Engineer: The target is a PHD-type domain-containing protein from Eumetazoa, possibly just one domain of it.

Target sequence: MKEMVGGCCVCSDDRGWAENPLVYCDGQGCTVAVHQACYGIVTVPSGNWYCRKCETPERPARTGPRQQRCELCPSRDGAIKPTDNNGWAHVVCALYIPEVRFGNVTTMEPIVLQHIPPERFHKVCYICEESGKGSRSTVGACMQCNKSGCKQQFHVTCAQALGLLCEEAGNYLDNVKYCGYCQHHYSKLVYISIL

Starting minibinder: HNFPFEIDEELYDRFEALAERLERVKNGEEVEELSDEQIQQIIDMFDELKRQLKDIIYNSGEEIRRAAEEVIHEVLRARQLFLDLYLR

Co-folded model of the target and the binder:
């Protein structure tokens, strides 16, 4: 994750555009950068901008959002937003786990977790297992490899760190399908594209 | 420097020297001890470069923006490496 500092921590593209600029968080020690559209920023301020984590003081659980940790993955990096259950989740996790919604699609808040089937929280991330981080492998929820017939499960942020997330054309002209592949099946996509 | 934009050259030279040293430390050189004041001065350098580069990015056309984006990302990466090595 540290090697991706500076680019958008939602889509991983490190280029900004006039109509969709990269916005850099001004929180002390914060490395978050996001495209305006990727984080639901209505108006980019002319001065300092703070991601939701940096603008919200950490509080005791009973008085506001709990610890500022993603409920869908073990990563402490990246851009998070409040959830519908007084917690936090990465925007990228919300995009790539199919049952997760945004309450307001313009601001992309709150991240709605209530429709996630419980079994997603019982899956084991193979990336965590293979990297020797087995204590993290069952934390949060997993997505599944998009190759037909493949049952590999992984955290969205683990896949993001390995460059395994994709944005594909959906069933409609203006839709994006957020999917990812295990390393094995991703390598087959790259080989075919080179040809 | 061969930038298509203007930034504080003395400040950028300090950044470059530090970034080279951080890479050597990451690769096994001994960590130089720094006082709290020295650490804060280095953090202030990173933050001022960040501020100058953001201003360029937000007020420039595509070619200049792309060049400044590459530089700010190098600055932010080095800042994170510095914090990882010297602050816990």
């Amino acid at each position: 994750m540290k090697e991706m500092v500076g680019g958008c921590c939602v889509c991983s593209d490190d280029r900004g555009w006039a109509e969709n600029p990269l916005v850099y968080c001004d929180g002390q020690g914060c490395t978050v950068a996001v495209h305006q559209a990727c984080y639901g920023i209505v108006t980019v301020p002319s001065g300092n901008w703070y991601c939701r984590k940096c603008e919200t003081p950490e509080r005791p659980a009973r008085t506001g959002p709990r610890q500022q940790r993603c409920e869908l993955c073990p990563s402490r990096d990246g851009a998070i937003k409040p959830t519908d259950n007084n917690g936090w989740a990465h925007v990228v996790c919300a995009l790539y786990i199919p049952e997760v919604r945004f309450g307001n699609v313009t601001t992309m808040e709150p991240i709605v977790l209530q429709h996630i089937p419980p079994e997603r929280f019982h899956k084991v991330c193979y990336i965590c297992e293979e990297s020797g981080k087995g204590s993290r492998s069952t934390v949060g929820a997993c997505m599944q490899c998009n190759k037909s017939g493949c049952k590999q499960q992984f955290h969205v942020t683990c896949a993001q760190a390995l460059g395994l997330l994709c944005e594909e054309a959906g069933n409609y002209l203006d839709n994006v399908k957020y999917c990812g592949y295990c390393q094995h099946h991703y390598s087959k996509l790259v080989y075919i594209s080179i040809l | 420097h061969n930038f298509p934009f203007e930034i504080d050259e003395e400040l950028y030279d300090r950044f470059e020297a530090l970034a080279e040293r951080l890479e050597r430390v990451k690769n096994g050189e001994e960590v130089e001890e720094l006082s709290d004041e020295q650490i804060q001065q280095i953090i202030d350098m990173f933050d001022e470069l960040k501020r100058q580069l953001k201003d360029i990015i937000y007020n420039s056309g595509e070619e200049i923006r792309r060049a400044a984006e590459e530089v700010i990302h190098e600055v932010l990466r080095a800042r994170q490496l510095f914090l990882d090595l010297y602050l816990r």

Analyst: Every structure and outcome here is a model's prediction, with nothing measured.

Engineer: After binder mutations R65F, L76F, R77K and R79K, does it attach better than the starting design?

Analyst: No, it is predicted to attach far less well. R65 hydrogen-bonded to target G16, L76 lay against target Y24 and R77 against target V5, while R79 grazed target G29. The variant has no reliable pose, so no single mutation can be blamed.

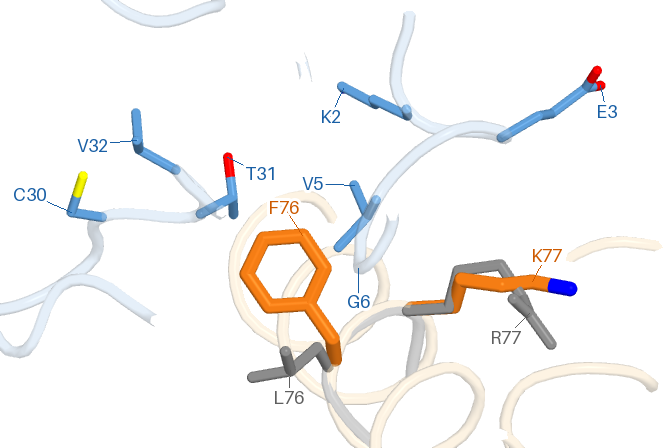
L76F and R77K overlaid on the earlier pose near target V5 and T31, with old side chains gray, new ones orange and target residues blue. Only one of the repeated predictions is pictured each time, with dashes for its possible hydrogen bonds; a bond that most other predictions lack is treated as absent in the text.

Engineer: Compare D84Y with the starting design: which binds more tightly?

Analyst: Neither; they are predicted to be equivalent. On helix 3, D84 formed a salt bridge with target K2, whereas tyrosine rests against target M1. That charge pair seems replaceable.

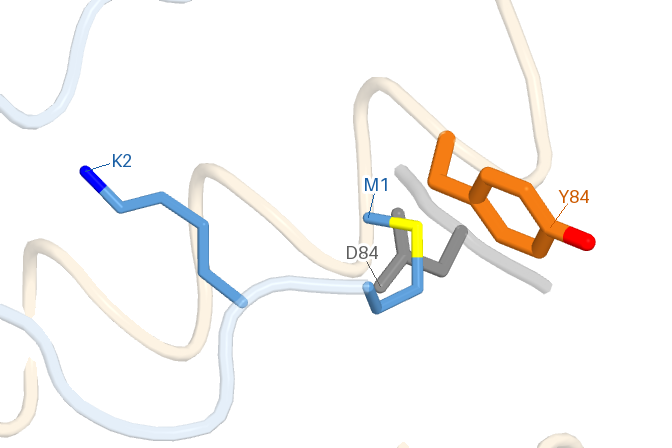
D84Y beside target M1 and K2.

Engineer: True or false: R66E changes binding very little.

Analyst: False; predicted binding deteriorates. R66, also on helix 3, lay along target R15 and hydrogen-bonded to the target's G16 backbone. Glutamate cannot donate that bond and keeps no lasting contact.

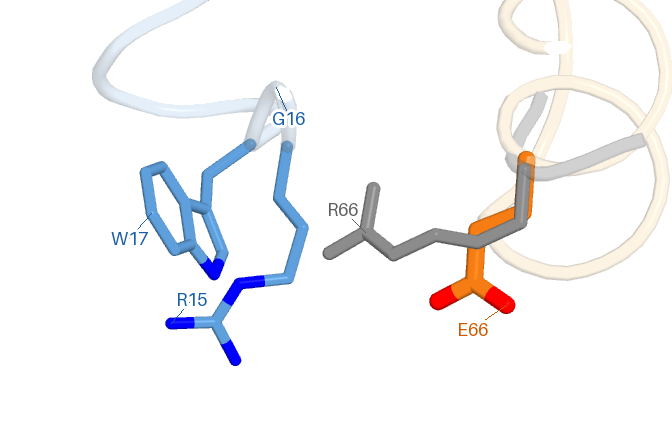
R66E near target R15, G16 and W17.

Engineer: Any binding benefit from R65N?

Analyst: None; it is a predicted liability. R65 touched target G16 and W17 and bonded to the G16 backbone. Asparagine loses these contacts, probably because it is too short.

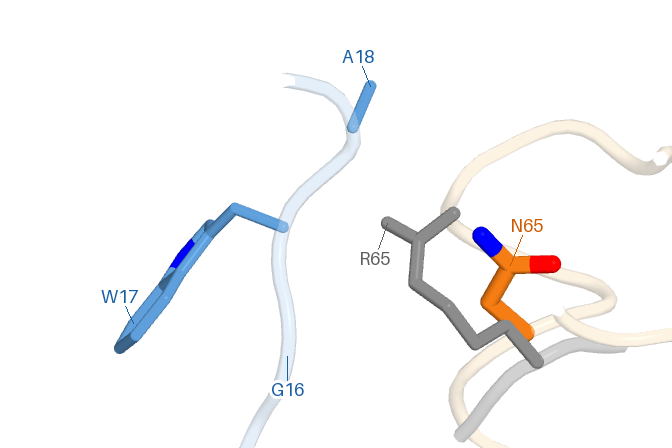
R65N near target G16 and W17.

Engineer: Should I prioritize E69D with L76M?

Analyst: There is no particular reason; predicted binding is about unchanged. The pose shifts, and the shorter D69 hydrogen-bonds to target G7 and Y24 instead of G16. M76 keeps target Y24 and adds T31. The starting design remains the best design so far.

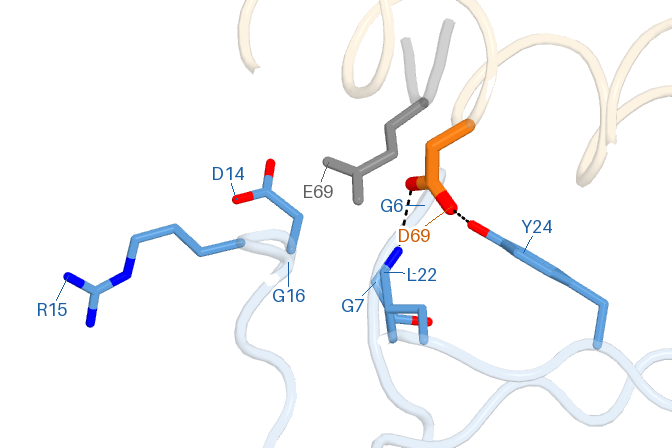
E69D near target G7, G16 and Y24.

Engineer: Does the binder attach better after Y58H, I72Y, Q80K and D84E?

Analyst: No, far less well in the prediction. Y58 on helix 2 skimmed the target's L22–Y24 strand, I72 sat against target Y24, and Q80 and D84 met target K2. No dependable pose emerges, leaving the cause unresolved.

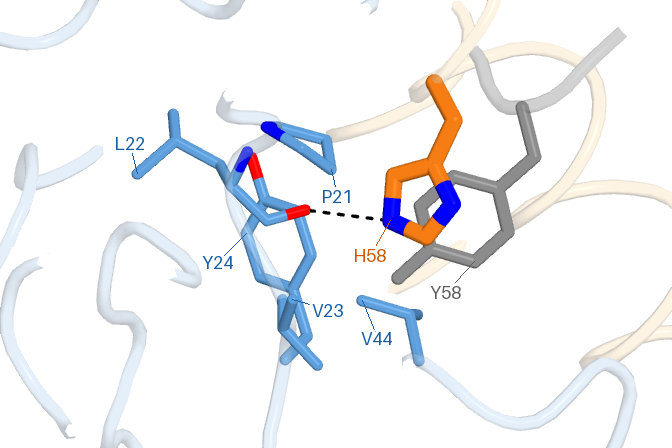
Y58H near target L22, V23 and Y24.

Engineer: Which binds more tightly, the best design so far or a variant with K50N, R65K, R66Y and I72V?

Analyst: The best design so far, by a wide predicted margin. K50 bonded to the target's C25 backbone and paired with target D26. Replacing it along with I72 and both arginines at target G16 may remove too many anchors, but the pose is too uncertain to tell.

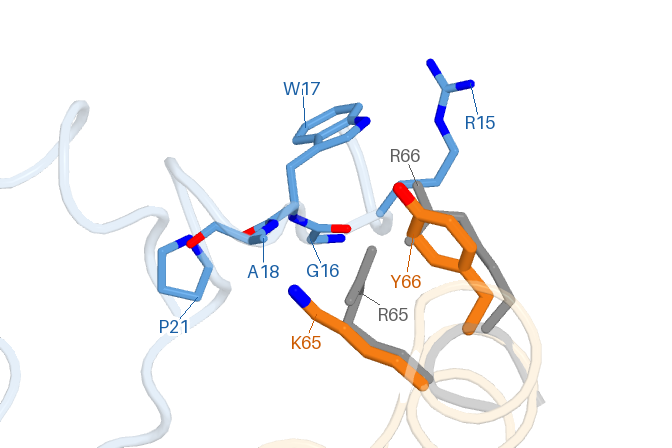
R66Y and R65K overlaid on the earlier pose near target R15, G16 and W17.

Engineer: True or false: H73F makes little difference to binding.

Analyst: False; predicted binding improves. Histidine, on helix 3, hydrogen-bonded to target G6 and Y24. Phenylalanine gives up those bonds and nestles against target G7, D14, L22, Y24 and A33. This largely nonpolar patch probably prefers a nonpolar side chain. H73F is carried forward.

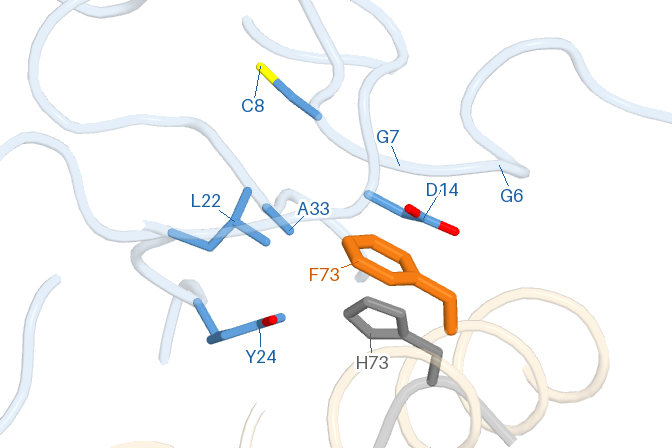
H73F among target G7, D14, L22, Y24 and A33.

Engineer: Any benefit from adding L76F?

Analyst: None; it is predicted to be a large liability here. Both side chains touch target Y24 and T31. Nearby, binder R79 loses target T31 and binder Q80 loses its bond to target D77, so the ring may disturb its neighbors in this design.

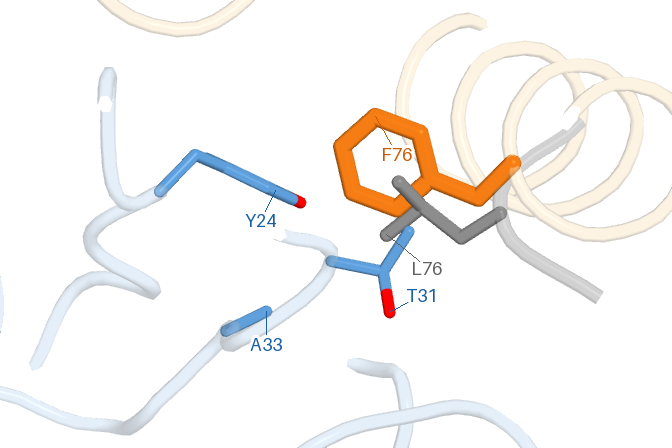
L76F beside target Y24 and T31.

Engineer: Should I prioritize R66D, I72L, R79K and R88H together?

Analyst: No, predicted binding falls sharply. D66 loses target R15 and G16, echoing R66E, and H88 loses arginine's salt bridge to target D77. L72 still meets target Y24, and K79 reaches target G29 as well as T31. Position 66 is a plausible contributor, though it isn't isolated.

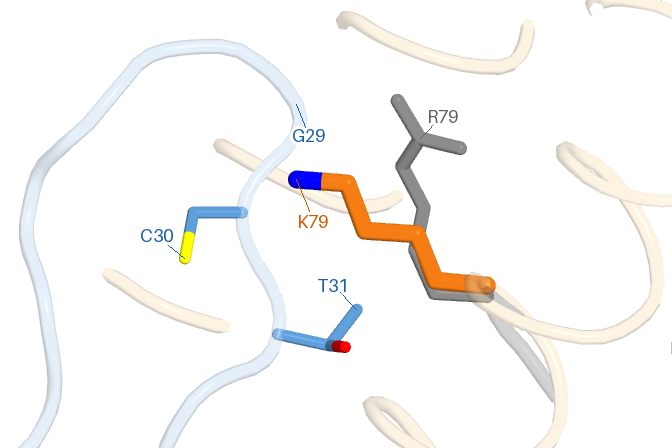
R79K near target G29, C30 and T31.

Engineer: After K26L, I57Y, E69H and Q80W, does the binder attach better?

Analyst: No, it is expected to attach much less well. Binder K26 had no regular contact, but I57 touched target Y24, E69 bonded to target G16, and Q80 to target T31 and D77. Three new rings might crowd the interface, though there is no trustworthy pose to show it.

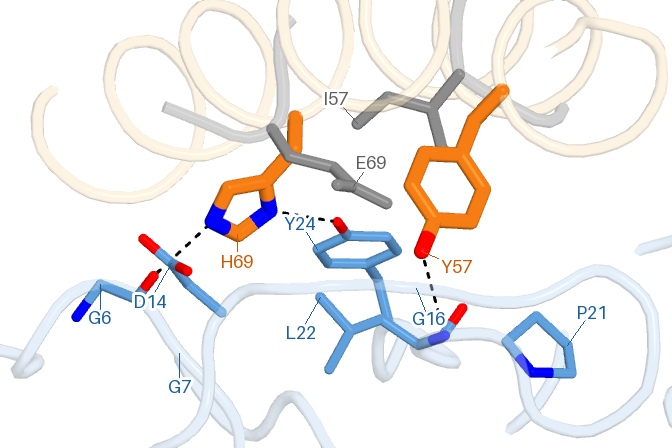
E69H and I57Y near target G16, L22 and Y24.

Engineer: Compare E23K, Q41E, R79Y and L83K together with the best design so far: which binds more tightly?

Analyst: The variant, according to the prediction. R79 touched target T31; Y79 also covers target G29 and bonds to its backbone. Positions 83 and 23 had no stable contacts, but K83 now bonds to target G29 and K23 pairs with target E3. E41 makes no lasting contact. The added polar contacts may help, and all four mutations carry forward with shared credit.

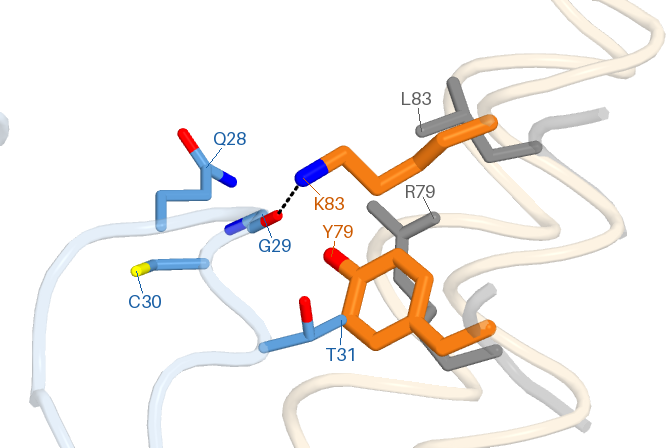
R79Y and L83K near target G29 and T31.

Engineer: True or false: Q40E with L76F now changes binding very little.

Analyst: False; predicted binding improves, and both are kept. Position 40 still only brushes target Q28, and position 76 still meets target Y24 and T31. However, binder F46 on helix 2 gains contact with target G29, C30 and T31. L76F hurt earlier, so the changed surroundings, such as Y79, or Q40E itself may explain the difference.

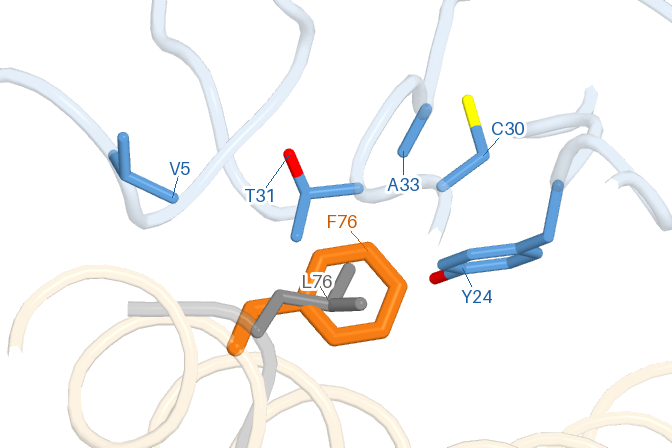
L76F near target Y24, C30 and T31.

Engineer: Any binding benefit from F46Q, F73L, R77L and K83H?

Analyst: None; they are a large predicted liability. Q46 loses target T31 but bonds to the target's C30 backbone. L73 loses target L22, Y24 and A33, L77 moves from target V5 to G6, and H83 lacks lysine's salt bridge to target D77. This trial cannot separate those effects.

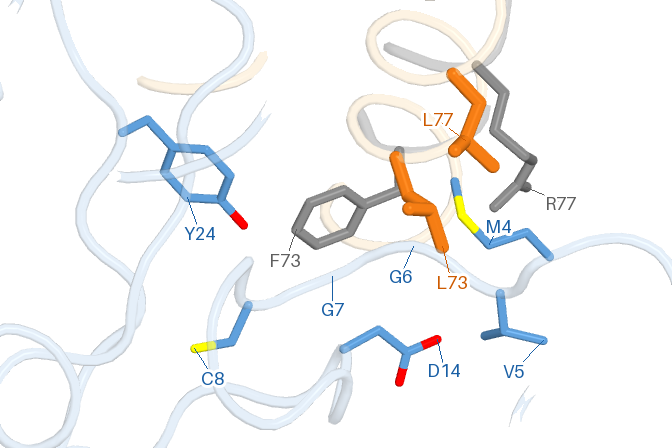
F73L and R77L near target V5, G6 and Y24.

Engineer: Should I prioritize K50F?

Analyst: No, predicted binding drops steeply. From helix 2, lysine hydrogen-bonded to the backbone of target C25, G27 and C30. Phenylalanine has no donor and merely grazes target T31, while binder F46 also loses contacts. This loop appears to need lysine's amino group.

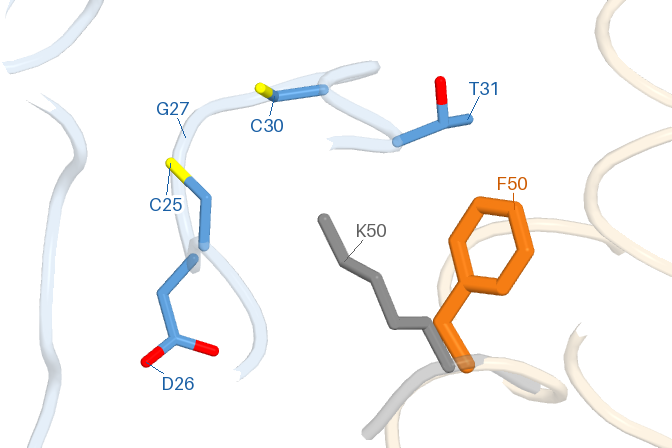
K50F near target C25, G27, C30 and T31.

Engineer: Does the binder attach better after F46Y?

Analyst: No, the prediction is about as before. Tyrosine stays against target G29 and C30, trading contact with T31 for a bond to the C30 backbone. Either ring seems to serve, and F46 stays.

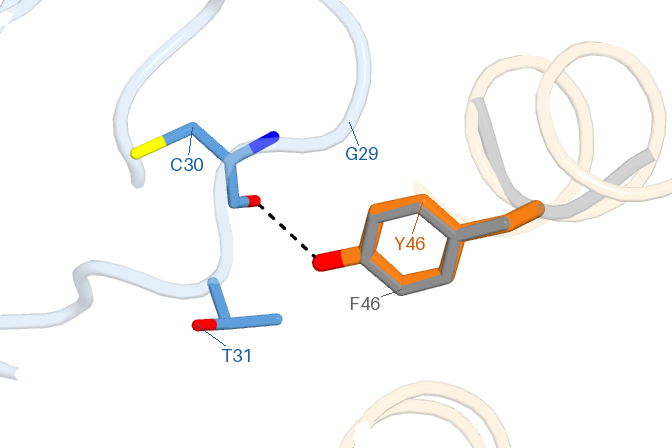
F46Y beside target G29, C30 and T31.

Engineer: Which binds more tightly, F73L alone or the best design so far?

Analyst: Neither; they look equivalent in the prediction. Leucine keeps only target G6 and D14 from phenylalanine's broad footprint. Nonpolar character may therefore matter more than the ring, and F73L alone doesn't explain the earlier four-mutation loss. F73 stays.

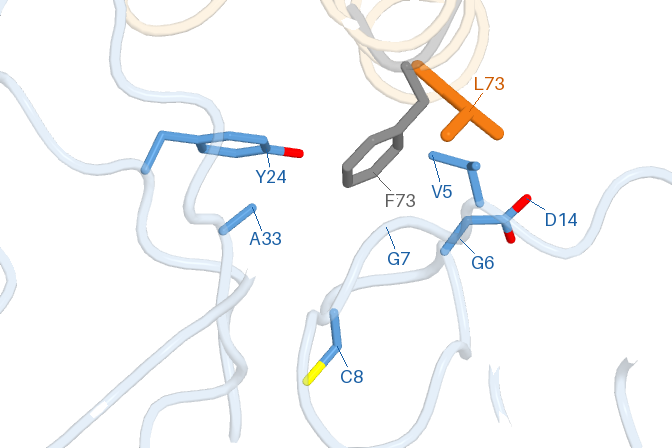
F73L near target G6, D14 and Y24.

Engineer: True or false: E69M with Y79L changes binding very little.

Analyst: False; predicted binding deteriorates. E69 lay against target R15 and L22 and bonded to target G16, all of which methionine only skims. L79 retains target G29 and T31, but binder F46 loses its hold on that loop. Either mutation could be responsible.

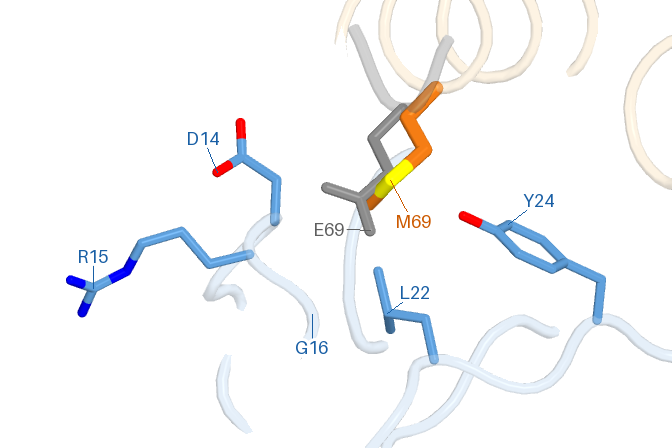
E69M near target R15, G16 and L22.

Engineer: Which design is best overall?

Analyst: The one carrying E23K, Q40E, Q41E, H73F, L76F, R79Y and L83K. It is predicted to bind far better than the start, with a confidently modelled interface.

Final sequence: HNFPFEIDEELYDRFEALAERLKRVKNGEEVEELSDEQIEEIIDMFDELKRQLKDIIYNSGEEIRRAAEEVIFEVFRAYQLFKDLYLR

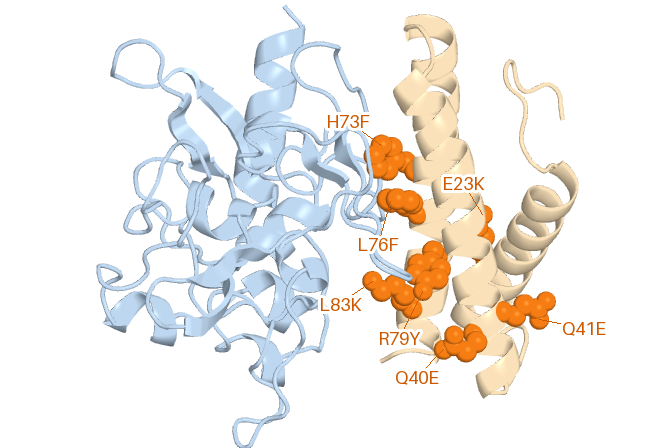
The final complex, with the target pale blue, the binder pale orange and side chains that differ from the start as orange spheres.

Engineer: What does this target want from a binder?

Analyst: The predictions favor nonpolar packing around target Y24, flanked by hydrogen bonds to loop backbone. Binder I57, Y58, I72, F73 and F76 surround Y24, and K54 bonds to its backbone while pairing with target D26. Position 73 accepts phenylalanine or leucine, while phenylalanine at 76 depends on its surroundings.

On one side, the target's C25–T31 loop favors lysine at binder position 50 and accepts either phenylalanine or tyrosine at 46. Y79 also covers this loop and K83 pairs with target D77, though neither was tested alone. On the other side, target G16 favors the long arginines at 65 and 66, with an acidic residue at 69.

The predictions argue against a ring at 50, a short side chain at 65, an acid at 66, and replacing several interface anchors at once.